User: The target is Endonuclease III, with this sequence: MTAKGTYTLLLTLREPTTITFGAAGERDLAAGGYAYTGSAFGTGGFARIDRHRKLASGGQDVRHWHVDYLLGHPETALTDVLKTVGEDVECPVARTIATEATPIDGIGASDCDCDTHLAYAPDVEDLRQIVERAHESAQAGD
The starting binder is: MAKKSSLRLTKREAKIAIKALRKALKKYGKKPSKYTNKIIRAAAKYYIRLMRKEGVSKRKARAIAMNLEYALRRRLSSKRAIAYLVKYIEKNVR

Predicted structure:
């Protein structure tokens, strides 16, 4: 039915933008690529990604997660989603991305030891390669 | 040099970036290869503070700092000191 695992959203932001992430406060963001890492181990599994796509297209007004404030912004576009099926590697993936890209402090990390789940690179394709490597290196048994 | 590098600084911005990097290195200088990530993040924070003192808006200072931090992360070697990063910044002046 619905697979479960870890995912990373790849986004673009067309213009420098100030975004308020609810209680996490404001961030002044540069134009470019963003990677947000989350997990999908709840009942619906990766169906959560459909909610992300709906938010990004303007089809939903409700904001629950920090990433919702970025996804729902008119200057953003969701360009890809990368997945690791069956593994709960959210923090290892987020940590690895943050070593190679610019971390945006305090976004999406309230329940874990990592500093943030949101990271930036000026070129979204460079960021895609970073994210791919992060998922590859985080997989158990390798 | 790559002409389409994401890091493009004026001479003034580069001078401030070098100053910020040197302040960050001083803060973590005992084991700079061990604290590479922290040095880059501190340099970005110092850069923002110094640019704000020059009258640059918070949004612009932070946007340039995000690009600076990314560029340094892609260039930083644990074995290279501030001189390598200084030369990198100088090569990216427009």
């Amino acid at each position: 039915m619905t697979a479960k695992g870890t995912y990373t959203l790849l986004l673009t932001l067309r213009e420098p933008t100030t975004i308020t992430f609810g209680a996490a406060g404001e961030r002044d963001l540069a134009a470019g690529g963003y990677a947000y890492t989350g997990s999908a181990f709840g009942t619906g599994g990766f169906a959560r990604i459909d909610r992300h796509r709906k938010l990004a297209s303007g089809g939903q007004d409700v904001r629950h997660w920090h990433v919702d404030y970025l996804l729902g912004h008119p200057e953003t576009a969701l360009t890809d989603v990368l997945k690791t099926v069956g593994e709960d590697v959210e923090c290892p993936v987020a940590r690895t991305i943050a070593t190679e890209a610019t971390p945006i402090d305090g976004i999406g990390a309230s329940d874990c030891d990592c500093d943030t789940h949101l990271a930036y690179a000026p070129d979204v394709e460079d960021l895609r390669q970073i994210v791919e490597r992060a998922h590859e290196s985080a997989q158990a048994g390798d | 040099m790559a002409k389409k590098s994401s890091l493009r600084l004026t001479k003034r911005e580069a001078k401030i970036a070098i100053k910020a990097l040197r302040k960050a290195l001083k803060k973590y200088g005992k084991k700079p290869s061990k604290y590479t990530n922290k040095i880059i993040r501190a340099a970005a924070k110092y850069y923002i503070r110094l640019m704000r003192k020059e009258g640059v808006s918070k949004r612009k200072a932070r946007a340039i700092a995000m690009n600076l931090e990314y560029a340094l992360r892609r260039r930083l070697s644990s074995k290279r000191a501030i001189a390598y990063l200084v030369k990198y910044i100088e090569k990216n002046v427009r």

Advisor: Every structure and binding outcome here is a prediction from a computed model, not a measurement.

User: In the first trial, are binder mutations Asn67 to Leu and Tyr70 to Asn good or bad for binding?

Advisor: Very bad, by prediction, so the starting design remains the template. Asn67 hydrogen-bonds to target Tyr120, while Tyr70 lies against target Ala101, Ala121 and Pro122. The variant has no reliable pose, but losing both a hydrogen bond and a broad ring plausibly costs it.

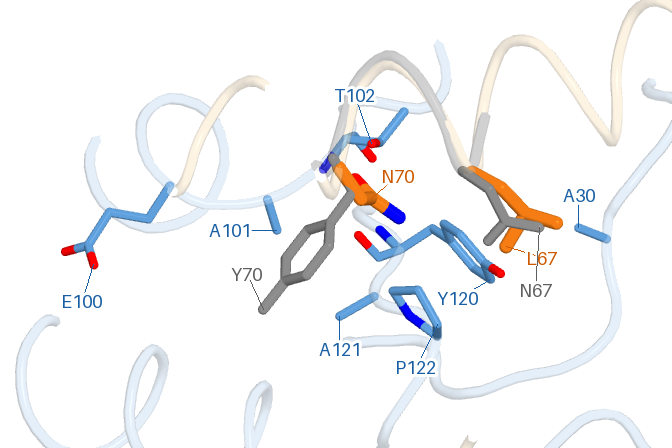
Asn67 to Leu and Tyr70 to Asn overlaid on the template's pose near target Tyr120 and Pro122, with old side chains gray, new ones orange and target residues blue. Throughout, dashed lines are the polar contacts of just the one model drawn; the description keeps to bonds found in a majority of the models.

User: Judge Met66 to Tyr, Ser78 to Asn and Glu90 to Leu: does binding drop?

Advisor: Yes, predicted binding drops sharply, and no convincing complex forms. Only Met66 has steady contacts beforehand, nestling among target Leu29, Ala30, Tyr34, Thr102 and Tyr120. A rigid ring may suit that hydrophobic patch less than flexible methionine.

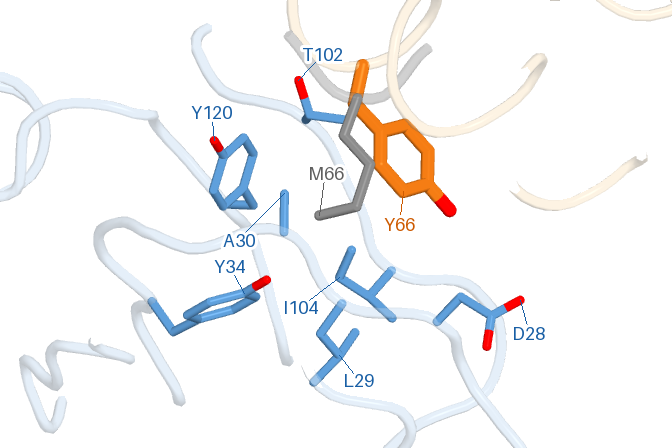
Met66 to Tyr near target Leu29, Ala30, Tyr34 and Tyr120.

User: After Ile39 to Glu and Ala63 to Val, does the binder attach better?

Advisor: Yes, it is predicted to attach better, and this becomes the template. Ala63 reaches only target Ala30, whereas valine also reaches Pro16 and Asp28, and binder Leu7 now meets target Pro16. Position 39 stays off the interface, so fuller packing by valine is the likelier cause, though untested alone.

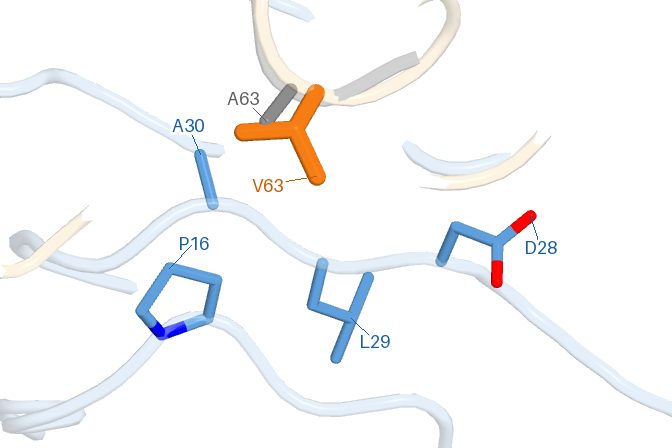
Ala63 to Val beside target Pro16, Asp28 and Ala30.

User: What do Tyr70 to Phe and Arg73 to Trp do to the strength of the complex?

Advisor: They weaken it greatly in the prediction, leaving no dependable pose. Arg73 hydrogen-bonds to the backbone of target Ala98 and lies along Glu100 and Pro103. Phenylalanine keeps a ring at 70, so bulky tryptophan may be the problem, but tyrosine's lost hydroxyl could also matter.

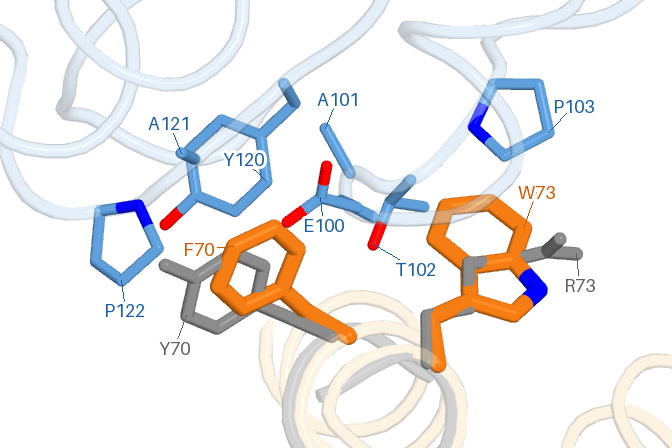
Tyr70 to Phe and Arg73 to Trp overlaid on the template's pose near target Glu100, Pro103 and Pro122.

User: With Val63 to Thr and Arg73 to Leu, does the binder become less sticky?

Advisor: Yes, far less sticky, as modelled, with no trustworthy placement. Threonine puts a hydroxyl where valine packs against target Pro16 and Ala30, and leucine cannot make arginine's hydrogen bond to target Ala98. Either could be responsible.

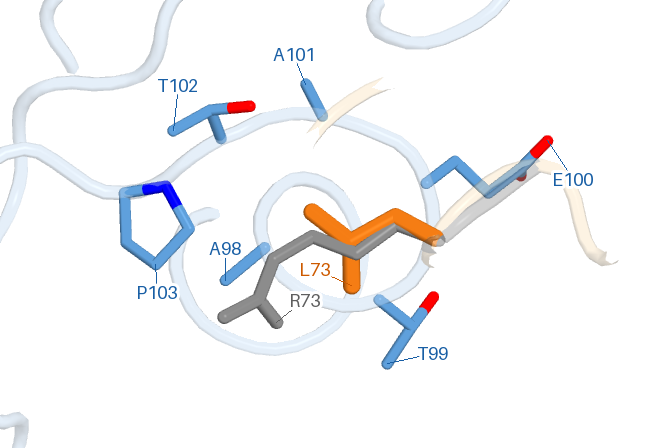
Arg73 to Leu overlaid on the template's pose beside target Ala98 through Pro103.

User: Should I expect Ser6 to Pro and Leu7 to Phe to leave binding intact, or change it?

Advisor: Expect it to stay intact, and the template is unchanged. Ser6 only grazes target Glu15 and Pro16, and proline makes no lasting contact. Phenylalanine rests on target Pro16 as leucine does, so this spot seems to accept either hydrophobic side chain.

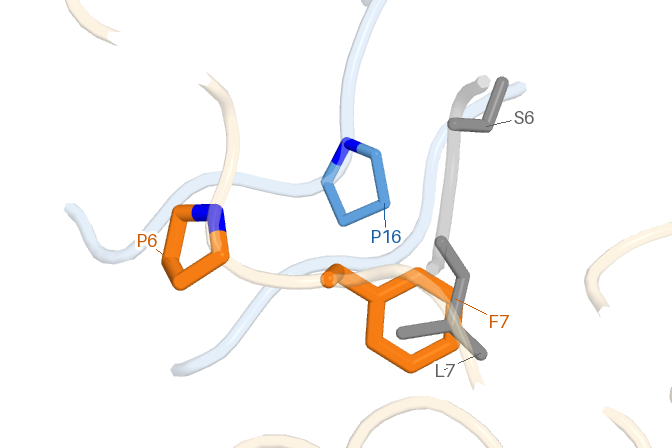
Ser6 to Pro and Leu7 to Phe near target Pro16, with the old binder overlaid on the new pose.

User: Good or bad for binding: Ala65 to Ser, Ser78 to Ile and Asn92 to Gln?

Advisor: Good, by prediction, and all three join the template. None holds a steady contact with the target before or after, so the contacts do not explain the gain.

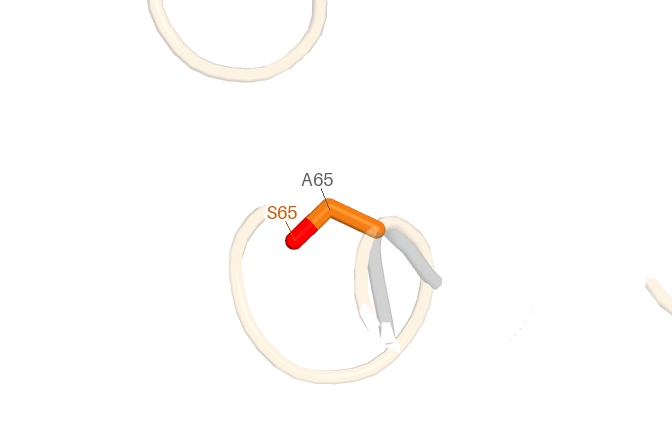
Ala65 to Ser, with no target residue close enough to draw.

User: Judge Met66 to Tyr with Tyr70 to Trp: does binding drop?

Advisor: Yes, computed binding falls steeply. Tryptophan keeps tyrosine's contacts and adds target Glu100, Asp126 and Ile130. Tyr66 gains target Ile104 and a hydrogen bond to the Asp28 backbone, but leaves Leu29, Ala30 and Tyr34. New contacts apparently cannot replace methionine's fit there, though tryptophan may share the blame.

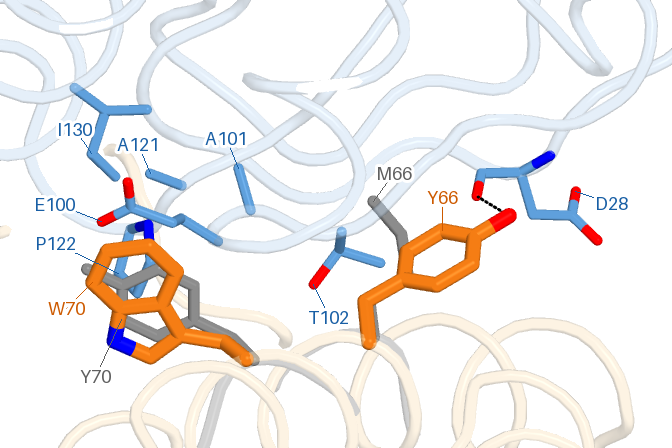
Met66 to Tyr and Tyr70 to Trp near target Asp28, Thr102, Pro122 and Ile130.

User: After Asn67 to Phe alone, does the binder attach better?

Advisor: No, predicted attachment is about as before, so the template keeps Asn67. Phenylalanine trades the hydrogen bond and packing with target Tyr120 for contact with Pro122, while binder Arg8 gains a salt bridge to target Glu15. That hydrogen bond therefore looks dispensable, pointing toward Tyr70 in the first trial.

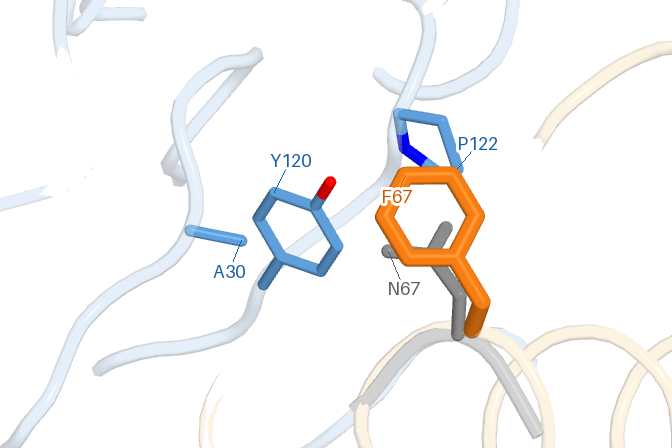
Asn67 to Phe near target Tyr120 and Pro122.

User: What do Lys4 to Gly, Arg59 to Trp and Arg73 to Phe do to the complex?

Advisor: They weaken the modelled complex greatly. Position 4 only brushes the target either way, and Trp59 keeps target Asp28 and adds Pro16. Phe73 shifts toward target Thr102, giving up Ala98, Glu100 and Ala101, while binder Met66 loses target Tyr34 and its backbone bond to Thr102. Removing two positive charges beside acidic target residues may also hurt.

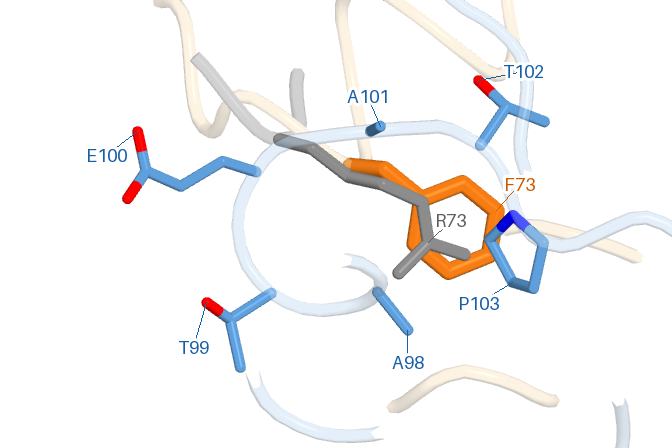
Arg73 to Phe beside target Ala98 through Pro103.

User: With Leu7 to Phe and Tyr70 to Ser, does the binder become less sticky?

Advisor: Yes, much less, by prediction. Phe7 touches target Pro16 and Thr17, and was tolerated earlier. Ser70 keeps the backbone hydrogen bond to target Thr102 and contact with Pro122, but loses Ala101 and Ala121, and binder Arg74 loses its salt bridge to target Glu100. The missing ring is the likelier cause.

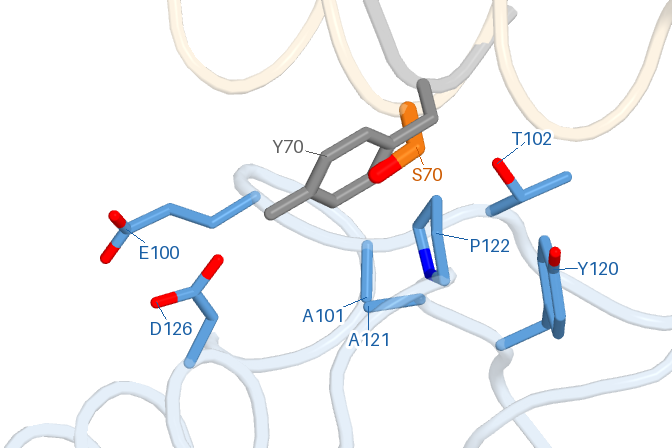
Tyr70 to Ser near target Ala101, Ala121 and Pro122.

User: Should I expect Leu7 to Gly and Arg74 to Leu to change binding?

Advisor: Expect a large change for the worse, with no credible pose. Glycine has no side chain to cover target Pro16, and leucine cannot form Arg74's salt bridge with target Glu100. Easing the repulsion from target Arg133 apparently does not compensate.

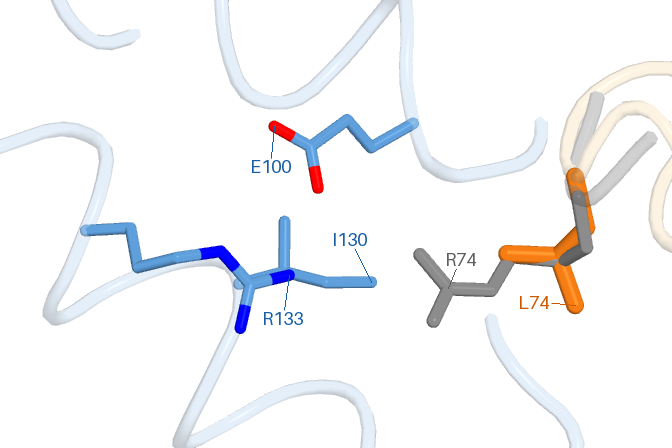
Arg74 to Leu near target Glu100, Ile130 and Arg133.

User: Good or bad: Tyr70 to Asp, Arg73 to Thr and Tyr88 to Phe?

Advisor: Very bad for predicted binding, and the pose is uncertain. Tyr88 only skims target Ala30, so the other two are stronger suspects. Both shorten side chains that cover target Ala101, and aspartate brings negative charge near target Glu100.

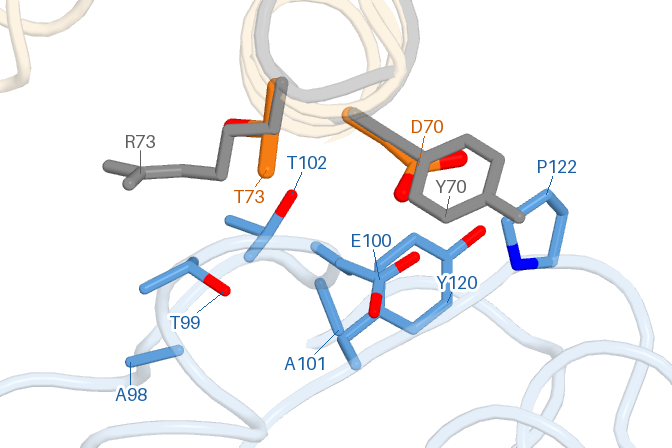
Tyr70 to Asp and Arg73 to Thr overlaid on the template's pose near target Glu100, Ala101 and Pro122.

User: Judge Arg59 to Gln, Val63 to Met and Tyr70 to Lys: does binding drop?

Advisor: Yes, heavily, in a prediction that finds no settled pose. Glutamine removes a positive charge beside target Asp28, methionine may crowd target Ala30, and lysine lacks a flat face for target Pro122. Their effects cannot be separated.

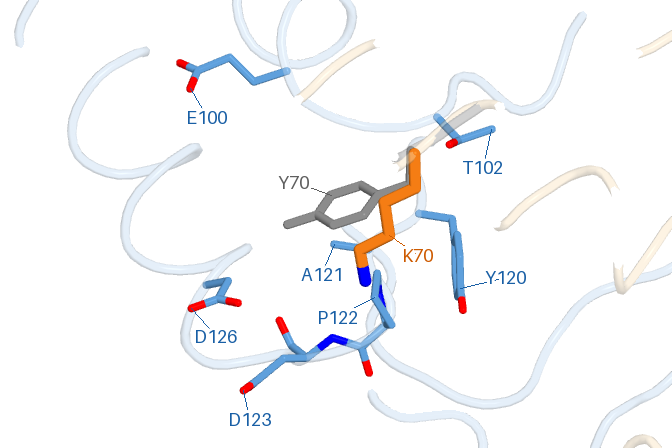
Tyr70 to Lys overlaid on the template's pose near target Ala121, Pro122 and Asp126.

User: After Asn67 to Pro alone, does the binder attach better?

Advisor: Yes, predicted attachment improves, and Pro67 enters the template. Proline gives up the hydrogen bond to target Tyr120 but still packs against it. Binder Leu7 gains target Thr17, and binder Arg8 gains Glu15 and the Arg14 backbone, although binder Arg73 loses its bond to target Ala98. Proline usually disturbs helices, but here it may subtly reseat the binder.

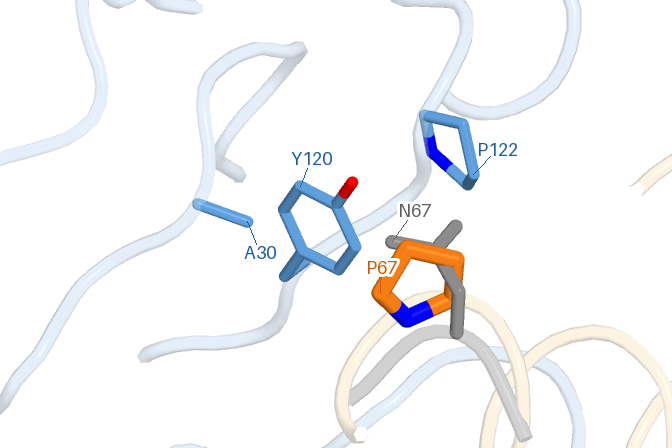
Asn67 to Pro near target Ala30, Tyr120 and Pro122.

User: What do Arg41 to Asn, Tyr70 to His and Arg73 to Gln do to the complex?

Advisor: They weaken it, as computed. Asn41 loses the salt bridge to target Asp105, and His70 keeps target Ala121 and Pro122 but loses Ala101. Gln73 hydrogen-bonds to the backbone of target Ala98 and Thr99 but leaves Pro103. Those new bonds seem not to repay the lost charges and packing.

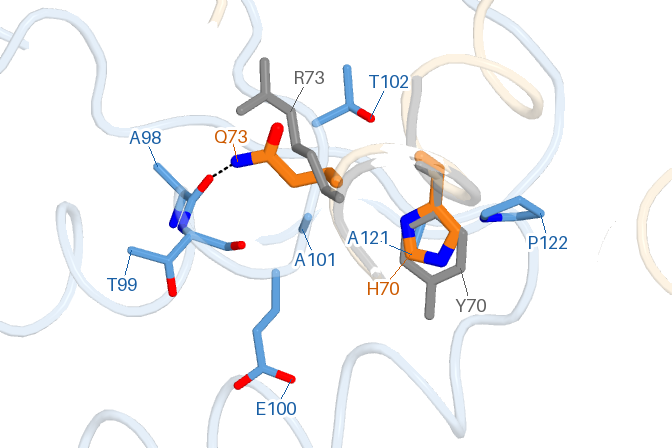
Tyr70 to His and Arg73 to Gln near target Ala98, Thr99, Ala101 and Pro122.

User: With Arg8 to Asn, Arg73 to Ser and Gln92 to Leu, does the binder become less sticky?

Advisor: Yes, it is predicted to be less sticky. Asn8 loses arginine's hold on target Arg14, Glu15 and Pro16, and Ser73 bonds to the backbone of target Ala101 but reaches neither Glu100 nor Pro103. Position 92 loses only glancing contacts. Binder Arg59 also loses salt bridges to target Glu26 and Asp28, so weaker charge pairing probably contributes.

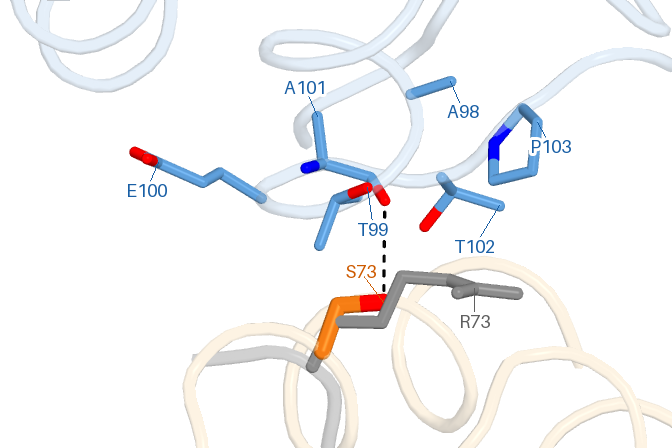
Arg73 to Ser near target Glu100, Ala101 and Pro103.

User: Should I expect Arg74 to Asp and Tyr84 to Leu to change binding?

Advisor: Expect a change for the worse. Arg74 pairs with target Glu100 and touches Ile130, while Tyr84 rests on target Pro122, and neither replacement keeps a steady contact. Aspartate might have paired with target Arg133, but no such bridge appears.

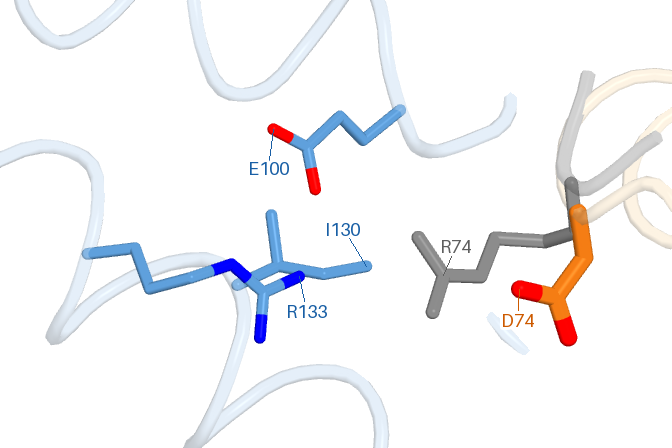
Arg74 to Asp near target Glu100, Ile130 and Arg133.

User: Which design is best overall?

Advisor: The template carrying Ile39 to Glu, Ala63 to Val, Ala65 to Ser, Asn67 to Pro, Ser78 to Ile and Asn92 to Gln, predicted to bind far better than the start: MAKKSSLRLTKREAKIAIKALRKALKKYGKKPSKYTNKEIRAAAKYYIRLMRKEGVSKRKARVISMPLEYALRRRLSIKRAIAYLVKYIEKQVR

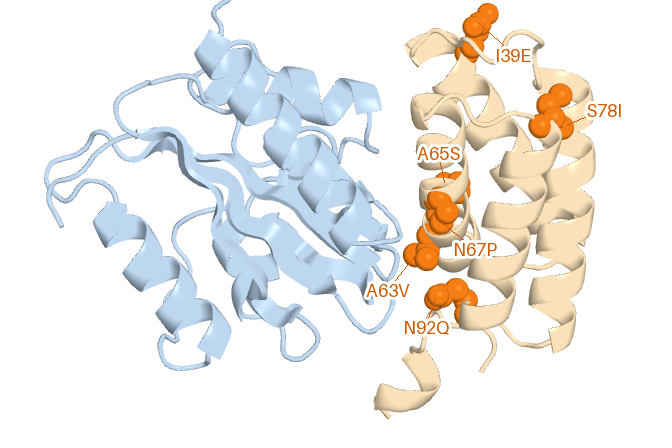
The whole final complex, with the target pale blue, the binder pale orange and side chains that differ from the start as orange spheres.

User: What does this target want from a binder?

Advisor: The predictions favor close nonpolar packing along the binder's third helix: valine at 63 against target Pro16 and Ala30, flexible methionine at 66 among target Leu29, Tyr34 and Tyr120, proline at 67 against target Tyr120, and tyrosine at 70 over target Ala101, Ala121 and Pro122. Binder Leu7 adds packing against target Pro16, as binder Tyr84 and Tyr88 do against target Pro122.

Around this core, they favor long, positive side chains. Binder Arg8 meets target Glu15, Arg41 meets target Asp105, Arg59 and Arg62 meet target Asp28, and Arg73 and Arg74 meet target Glu100.

They argue against tyrosine at 66, any tested replacement of Tyr70 or Arg73, and removing the positive charge at 74. Those mutations always come with others, so each warning is an inference, and only Pro67 shows a predicted gain on its own.